# Editing an antibody against a bacterial XisI protein

The target is XisI, a bacterial protein. Its site combines an acidic, polar helix and the loop leading into it with a patch of leucines and a tyrosine-rich stretch.

Target sequence: MDKLESYRCCIQTLLEKYAQSKFLNNEAENQLFFDPIRNHYQLMRVGWKDLERIYYTVLHFDIKDGKIWLQHNATDVDVGQELMEMGVAQEDIVLGLHPAYKRPYTGYGIA

Starting antibody Fv: VH: QVQLVQSGAEVKKPGSSVKVSCKVSGGTISHFTINWVRQAPGQGLEWMGRILVVLGKTNYAQKFQGRVTITADESTSTAYMELSSLRSEDTAVYYCARALYNLELDIWGQGTMVTVSS VL: DIQMTQSPSSLSASVGDRVTITCQASQDIYKVLNWYQHKPGKAPNLLISDASTLKTGVPSRFSGSGSGTHFTFTISSLQPEDIATYYCQHISKSLLITFGQGTKLEIK

Folding the sequences together gives this model.
């Protein structure tokens, strides 16, 4: 399996795990959006709690130039470490949710 | 809810070693970067080192290089900091803390008092 | 390595006062700087990340600003429970963490 396909599998597996996570409210639906052609992957929560609209991205990953970009994370967990547990190299994870000046200070990759 | 719970206070003689534990509950320790920070009486906070548990990779402050060893045991969900060749100036409260994205220390243990006295 | 210098070393202020603490970095660190509150007998508490981002649950009277080498931490209206020592903290590109020496804040 080539590296790109392996990384696609890692992202999809991780997002599928979070789609079933107990921390998610049962009053909302988890929606997975996988575009493996353009390499956009996200999990959204969509629904209602009484009169409050639940509509937000939980996690958003892209693959760009062979690297995994974490674009958004509404969880309280460093999901980059979960990707590393699955075998993703730390230097291949870019924290897109941080501005570029901050990325050299994280130990993660630089685009 | 992630919590870091540390081992109890210790009294040690100069020249000996101490090993402080930091148990992670409410999460998976292999998904954590665990840092160790101490504060001696009347002094400021002093970073000692860290472990990126998933890779077993450590970084140590130069002052403690050669005396400090940081480890983790995934099966017990526990990180350890061992400081050897203890001196009286090593008397301090020792904290473990989780780093978020290796940047900020957002969850801290309760602290462990280590007293080095003859 | 990068040194973090806080001013003042200690400070006395009255309830309701505006309190300002500064942190100077020996090199340009952009906004890679955090602020902590440390009360006696308790663990340190992260208040501000990335120079100015207030952490969830932290009262809005706390704020931070700055970039480059000069950073400020402000309490807009000092409360009795704000008695603590405050620390700035940076992490280098070599992943070494440095705290400032601390600013002890007292009510008077």
């Amino acid at each position: 399996m080539d590296k790109l396909e392996s990384y696609r599998c890692c992202i999809q597996t991780l997002l599928e795990k979070y789609a079933q996570s107990k921390f998610l409210n049962n009053e909302a639906e988890n929606q997975l959006f996988f575009d493996p052609i353009r390499n956009h992957y996200q999990l959204m929560r969509v629904g209602w709690k009484d009169l409050e609209r639940i509509y937000y991205t939980v996690l958003h990953f892209d693959i760009k130039d062979g690297k995994i970009w974490l674009q958004h994370n509404a969880t309280d967990v460093d999901v980059g470490q979960e990707l590393m547990e699955m075998g993703v190299a730390q230097e291949d994870i870019v924290l897109g949710l941080h501005p570029a000046y901050k990325r050299p200070y994280t130990g993660y990759g630089i685009a | 809810q992630v919590q870091l719970v540390q081992s109890g206070a210790e009294v040690k003689k100069p020249g000996s070693s101490v090993k402080v534990s930091c148990k992670v509950s409410g999460g998976t320790i292999s998904h954590f970067t665990i840092n160790w920070v101490r504060q001696a009486p009347g002094q400021g906070l002093e970073w000692m080192g860290r472990i990126l548990v998933v890779l077993g990779k450590t970084n140590y402050a130069q002052k403690f290089q050669g005396r400090v060893t940081i480890t983790a045991d995934e099966s017990t969900s526990t990180a350890y900091m061992e400081l050897s060749s203890l001196r009286s100036e090593d008397t301090a409260v020792y904290y473990c803390a989780r780093a978020l994205y290796n940047l900020e220390l957002d969850i801290w243990g309760q602290g462990t008092m280590v007293t080095v006295s003859s | 390595d990068i040194q973090m210098t806080q001013s003042p070393s200690s400070l006395s202020a009255s309830v309701g006062d505006r309190v300002t603490i500064t942190c100077q970095a020996s090199q340009d660190i952009y906004k890679v700087l955090n602020w902590y509150q440390h009360k006696p007998g308790k663990a340190p508490n992260l208040l501000i990340s990335d120079a100015s981002t207030l952490k969830t649950g932290v009262p809005s009277r706390f704020s931070g600003s700055g970039s480059g080498t000069h950073f400020t931490f402000t309490i807009s209206s000092l409360q009795p429970e704000d008695i603590a020592t405050y620390y700035c903290q940076h992490i280098s590109k070599s992943l070494l963490i440095t705290f400032g020496q601390g600013t002890k804040l007292e009510i008077k």

All structures and outcomes here are computed predictions, with no experimental measurement behind them. Residues are numbered sequentially along each chain, not by an antibody scheme.

At the start, the first two heavy-chain binding loops, CDR-H1 and CDR-H2, face the target helix bearing Q81, E82 and E85. CDR-H3 reaches target L70, L95 and T106, while the light chain covers target Y101 and Y105. Each mutant is compared with its parent, the best design so far.

## Heavy-chain L100->F + Y101->R + light-chain Y30->L + I91->W

How do these edits affect recognition of the target? Predicted recognition suffers greatly, so the parent stays.

In the parent, heavy-chain Y101 lies against target L70, D78, L95 and L97 and hydrogen-bonds to target N73. Charged arginine may suit those leucines poorly, but the mutant cannot be placed reliably, and any of the edits could contribute.

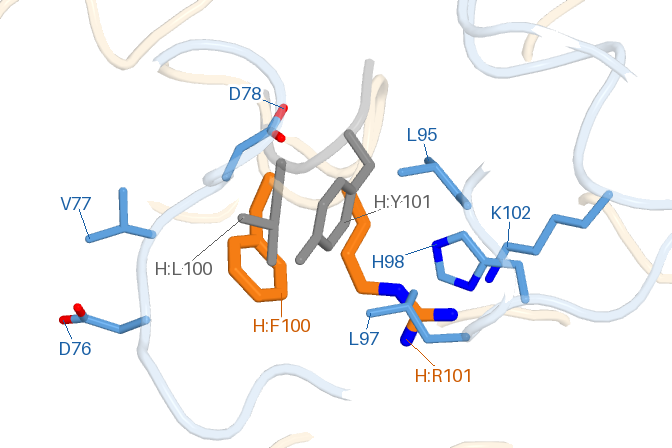
Heavy-chain Y101->R + L100->F are overlaid on the parent's pose near target D76, D78 and L95, with old side chains gray, new ones orange and target residues blue. Only one of the repeated predictions is pictured each time, with dashes for its possible hydrogen bonds; the text counts only contacts that most of the models share.

## Heavy-chain S30->H + N102->Y + light-chain Y30->W + V32->R

Does this mutant bind more tightly or more loosely than the parent? Far more loosely, the prediction says, and it is dropped.

The parent's heavy-chain S30 and N102 hydrogen-bond to target E85 and the T106 backbone, respectively, while light-chain Y30 and V32 rest on target Y101. Every replacement is bigger, so crowding is plausible, though there is no dependable structure to check.

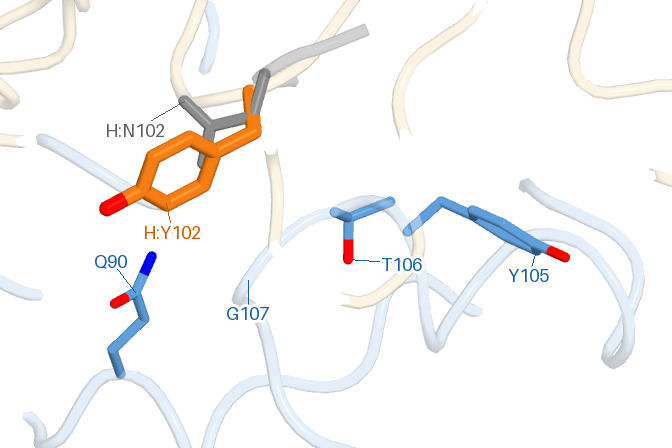
Heavy-chain N102->Y is overlaid on the parent's pose near target Y105, T106 and G107.

## Heavy-chain H31->F + L52->I + light-chain S92->N + K93->P

Is this mutant worth pursuing? Not for binding, which is predicted to be about the same, so the parent stays.

Heavy-chain F31 trades a hydrogen bond to target E85 for broader packing along the helix, while heavy-chain I52 only grazes target Q81. Light-chain P93 keeps target Y105 but loses P104, and light-chain position 92 remains peripheral. Gains and losses may cancel.

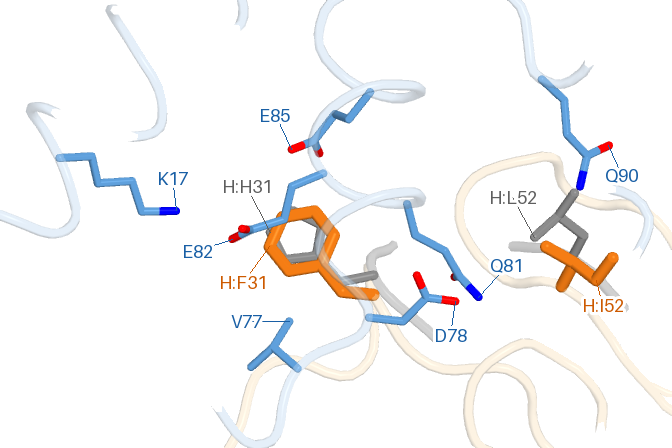
Heavy-chain H31->F + L52->I appear with target Q81, E82 and E85.

## Heavy-chain Y101->R + light-chain D28->E + I29->R + L95->I

What do these edits do to binding? They severely impair predicted binding and are discarded.

In the parent, light-chain D28 and I29 only brush target Y105, and light-chain L95 meets target G107. Losing the well-packed heavy-chain Y101 is the likelier cause, although the mutant's contacts are too uncertain to tell.

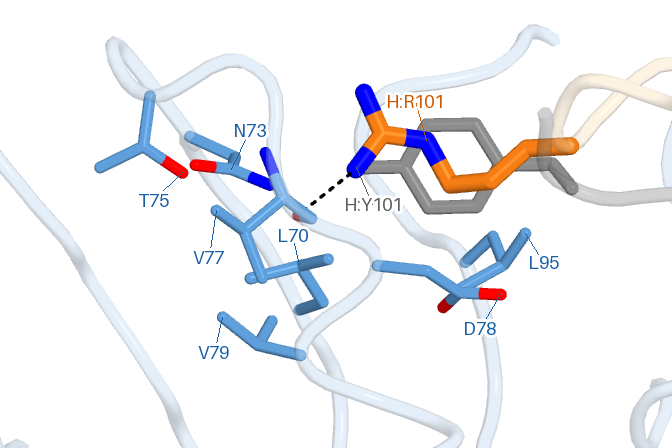
Heavy-chain Y101->R appears with target L70, N73 and L95.

## Heavy-chain L52->Q + N102->V + light-chain H90->W + K93->I

What happens to recognition here? It looks essentially the same in the prediction, and the parent is retained.

Heavy-chain Q52 hydrogen-bonds to target Q81 where leucine packed, but the bonds from heavy-chain positions 32 and 102 to target Q81 and T106 disappear. Both edited light-chain residues retreat from target Y105, while light-chain I91 and L95 move against it, perhaps compensating.

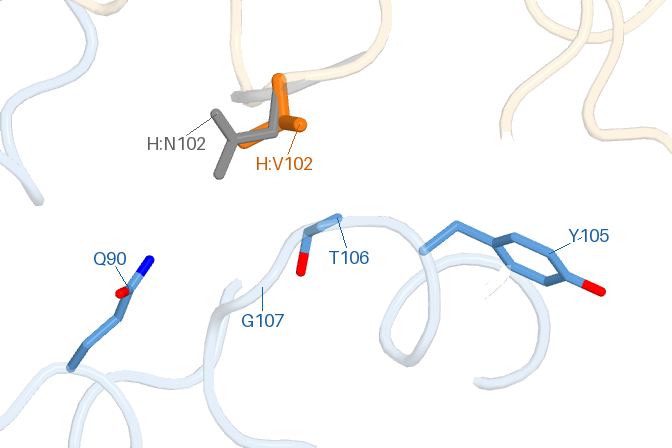
Heavy-chain N102->V appears with target Y105, T106 and G107.

## Heavy-chain N102->D

Does this edit tighten or loosen binding? Neither: the mutant is expected to bind about as well, and the parent stays.

Aspartate lacks asparagine's side-chain hydrogen-bond donor, and the bond to the target T106 backbone goes. Heavy-chain L103 also loses its packing against target K102. These contacts seem dispensable in this parent.

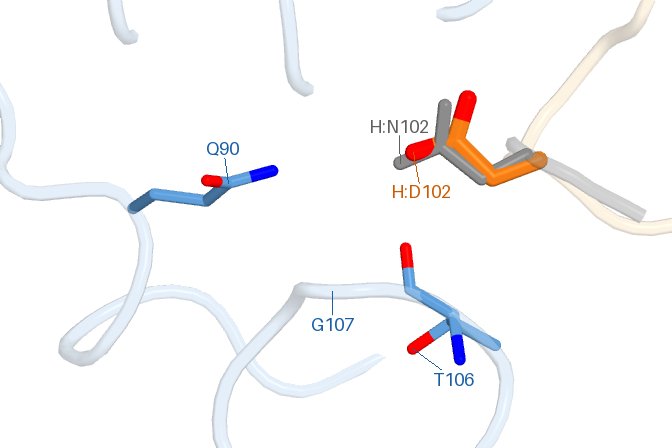
Heavy-chain N102->D appears with target Q90, T106 and G107.

## Heavy-chain F32->Y + V54->Y + light-chain D28->L + K93->L

Is this combination worth keeping? No, it is predicted to bind worse.

The parent's heavy-chain V54 fits against target M84 and E85, where tyrosine might be too bulky. The edits could also disturb heavy-chain F32's backbone bond to target Q81, or light-chain K93's packing against target P104 and Y105. Without a trustworthy pose, the cause remains open.

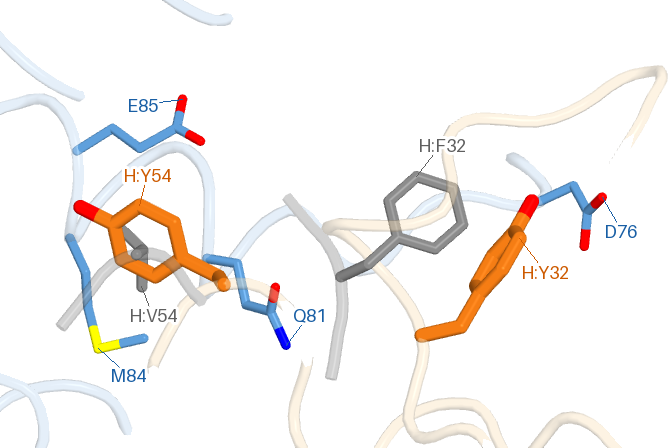
Heavy-chain V54->Y + F32->Y appear with target Q81, M84 and E85.

## Heavy-chain V54->S

What does this edit do to binding? It greatly enhances predicted binding, and the mutant becomes the parent.

Valine in this CDR-H2 position leaned on target M84 and E85. Serine keeps the E85 contact and settles against target Q81, hydrogen-bonding through both backbone and side chain. Light-chain L95 also gains contact with target T106. In this setting, a small hydroxyl side chain probably helps the loop engage the glutamine's amide.

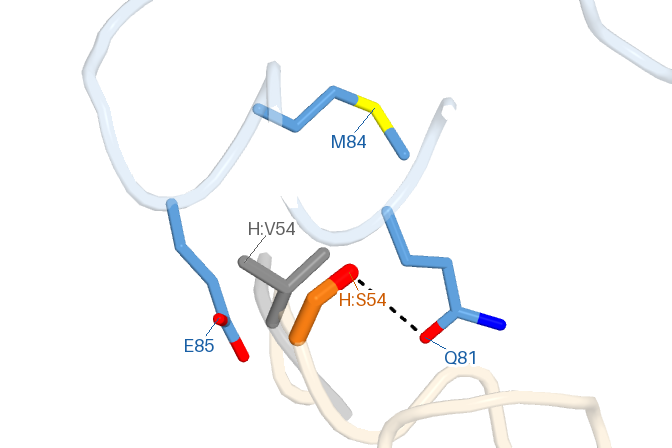
Heavy-chain V54->S appears with target Q81, M84 and E85.

## Heavy-chain S30->R + L52->P + L55->T + N102->D

How does recognition respond to these edits? Modelled recognition suffers badly, and none is kept.

Heavy-chain R30 gains a salt bridge to target E85. However, heavy-chain P52, T55 and D102 largely let go of target Q81, M84 and T106, respectively, and the backbones of heavy-chain F32 and S54 lose their bonds to target Q81. Proline may distort CDR-H2, though its effect is not isolated.

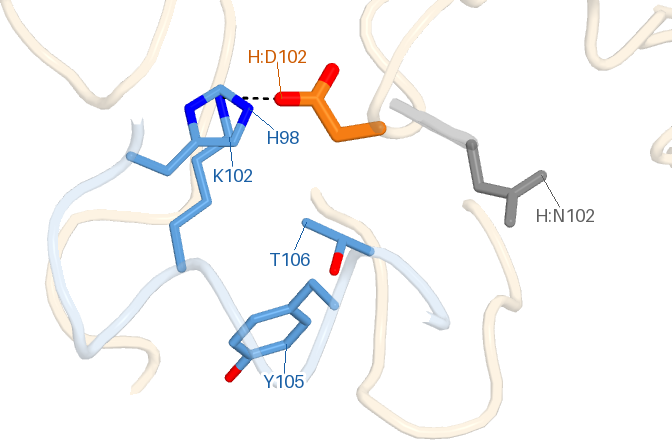
Heavy-chain N102->D appears with target H98, K102 and T106.

## Heavy-chain H31->R + F32->L + L100->F + light-chain Y30->K

Is binding tighter or looser than the parent's? Tighter, by prediction, and this mutant becomes the parent.

Heavy-chain R31 keeps histidine's contacts and adds a salt bridge to target E82 and a hydrogen bond to target Y18, despite the positive target K17 nearby. Heavy-chain L32 adds packing against target V77. Target Q81 gains bonds from heavy-chain T33 and V53 but loses the one from the heavy-chain S54 side chain.

Heavy-chain F100 and light-chain K30 make less contact than their predecessors, so the benefit plausibly arises around the acidic helix, though no single edit can be credited.

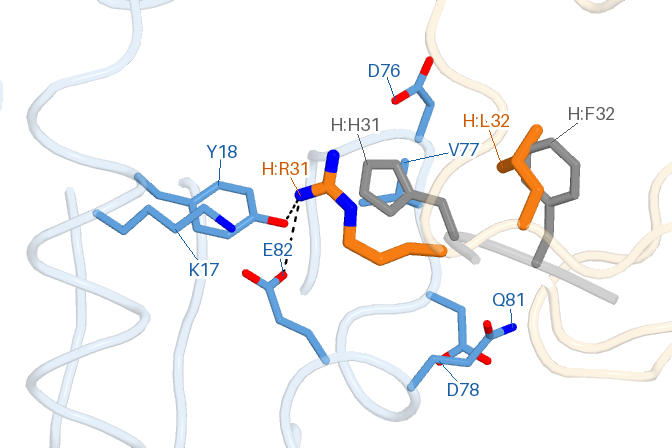
Heavy-chain H31->R + F32->L appear with target K17, Y18, V77 and E82.

## Heavy-chain F100->L + Y101->R + light-chain K31->P + I91->V

Should this mutant be taken forward? No, its computed binding is worse.

Heavy-chain R101 reaches target L97, H98 and the N73 backbone, but gives up tyrosine's packing against target L70, D78 and L95. That may explain the decline, since heavy-chain position 100 had little contact to lose and the light-chain contacts hardly change.

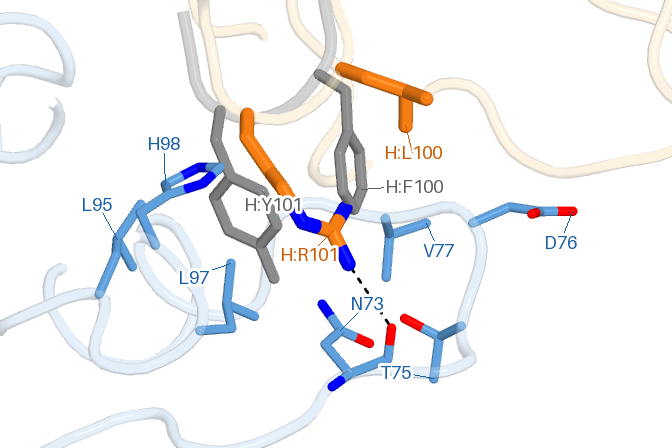
Heavy-chain Y101->R + F100->L appear with target N73, L95, L97 and H98.

## Heavy-chain L52->Q + S54->V + L55->K + L103->I

What effect do these edits have on binding? They enhance it in the prediction, and all pass into the new parent.

Where leucines offered only packing, heavy-chain Q52 hydrogen-bonds to target Q81 and Q90, and heavy-chain K55 also bonds to Q90. Heavy-chain V54 returns to target M84 and E85, so serine is not required here. Heavy-chain I103 loses target H98 but holds K102, Y105 and T106.

Meanwhile, heavy-chain S30 and R31 engage target E85, with R31 leaving target Y18, V77 and D78. The new polar network may outweigh those losses.

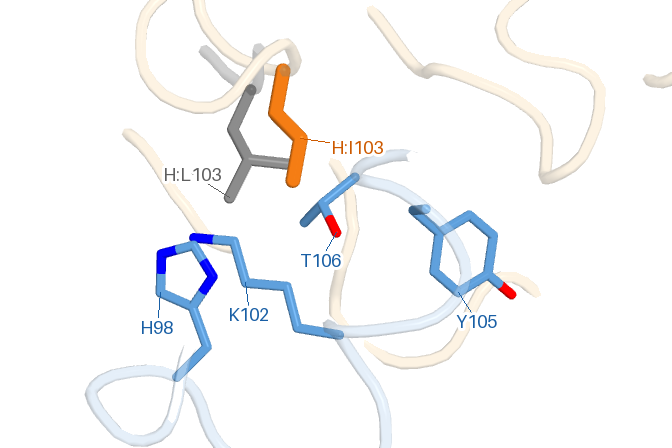
Heavy-chain L103->I appears with target H98, K102, Y105 and T106.

## Heavy-chain Q52->L

How does this reversal affect recognition? Predicted recognition suffers, so glutamine stays.

Leucine touches target Q81 but cannot replace the amide's hydrogen bonds. Heavy-chain K55 also loses target Q90, and heavy-chain E74 comes near the like-charged target E85. Glutamine's value may depend on reaching target Q90: in the earlier, neutral combination it bonded only to Q81.

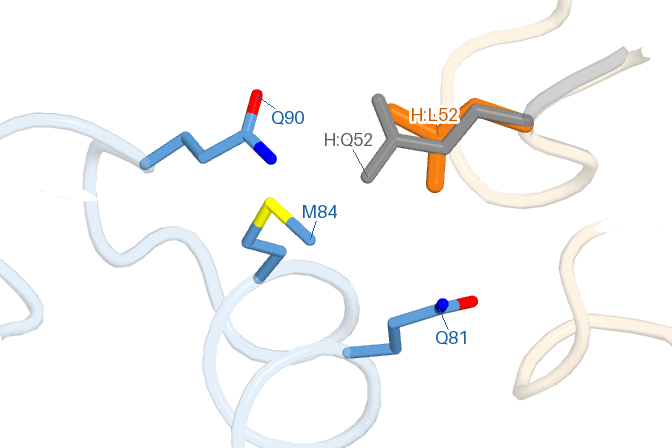
Heavy-chain Q52->L appears with target Q81, M84 and Q90.

## Heavy-chain Y101->F + N102->T + I103->W + light-chain L95->A

Does this mutant hold the target more tightly or more loosely? More loosely, as modelled, and the parent stays.

Heavy-chain F101 retains much of the ring's packing but has no hydroxyl to bond with target N73. Heavy-chain T102 loses the bond to target T106, and light-chain A95 falls short of target G107. Heavy-chain W103 keeps the same partners. The losses may add up.

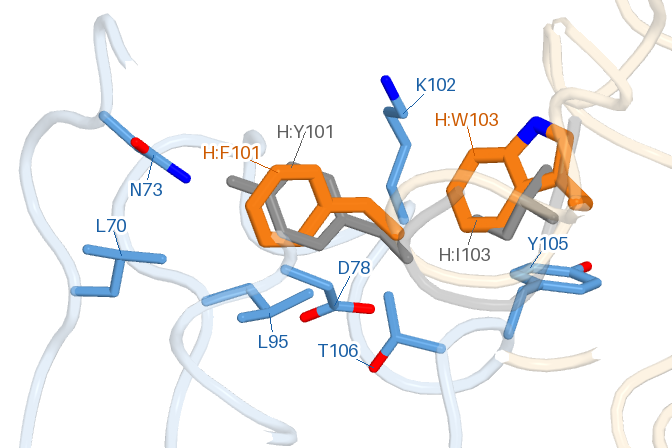
Heavy-chain Y101->F + I103->W appear with target N73, L95, K102 and Y105.

## Heavy-chain S30->T + T33->H + Q52->V + Y101->T

Are these edits worth pursuing? No, predicted binding is far worse, and the parent stays.

Each replaces a hydrogen-bonding residue, putting links to target E85, Q81, Q90 and N73 at risk, and heavy-chain T101 lacks the ring that covered the target's leucines. The mutant's placement is too uncertain to show which change matters most.

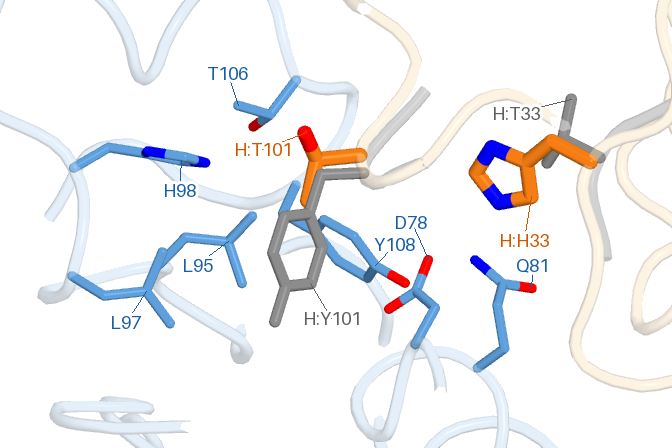
Heavy-chain Y101->T + T33->H appear with target D78, Q81, L95 and L97.

## What this target wants

The best design is the mutant made by heavy-chain L52->Q + S54->V + L55->K + L103->I. Relative to the start, it carries heavy-chain H31->R + F32->L + L52->Q + L55->K + L100->F + L103->I and light-chain Y30->K. Its predicted binding is far better, and its interface is modelled with confidence.

Final sequence: VH: QVQLVQSGAEVKKPGSSVKVSCKVSGGTISRLTINWVRQAPGQGLEWMGRIQVVKGKTNYAQKFQGRVTITADESTSTAYMELSSLRSEDTAVYYCARAFYNIELDIWGQGTMVTVSS VL: DIQMTQSPSSLSASVGDRVTITCQASQDIKKVLNWYQHKPGKAPNLLISDASTLKTGVPSRFSGSGSGTHFTFTISSLQPEDIATYYCQHISKSLLITFGQGTKLEIK

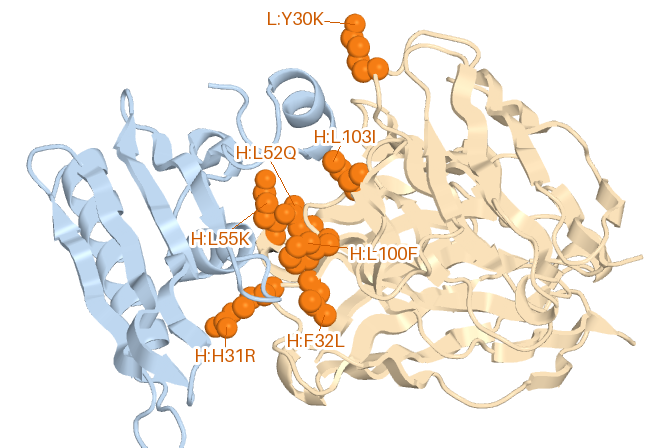
The final complex shows the target in pale blue and the binder in pale orange, with side chains that differ from the start as orange spheres.

The predictions favor polar partners along the target's acidic helix: heavy-chain S30 and positively charged R31 for the glutamates, and heavy-chain T33, Q52 and K55 for target Q81 and Q90. Of these, only Q52 is tested alone. Heavy-chain position 54 appears to suit a small residue, with serine far ahead in the starting design and valine present in the best.

At the target's leucine patch, they favor heavy-chain Y101, which offers a ring for packing and a hydroxyl for target N73. Hydrophobic heavy-chain I103 and light-chain V32 cover the target's tyrosine-rich stretch, and acidic light-chain D50 pairs with target K102. Heavy-chain position 102 seems more forgiving.

The predictions argue against replacing heavy-chain Y101, since every mutant that does so fares worse, although always alongside other edits. More tentatively, they discourage proline at heavy-chain position 52, bulky rings at heavy-chain positions 54 and 102, and gaining a salt bridge at the expense of the network around target Q81.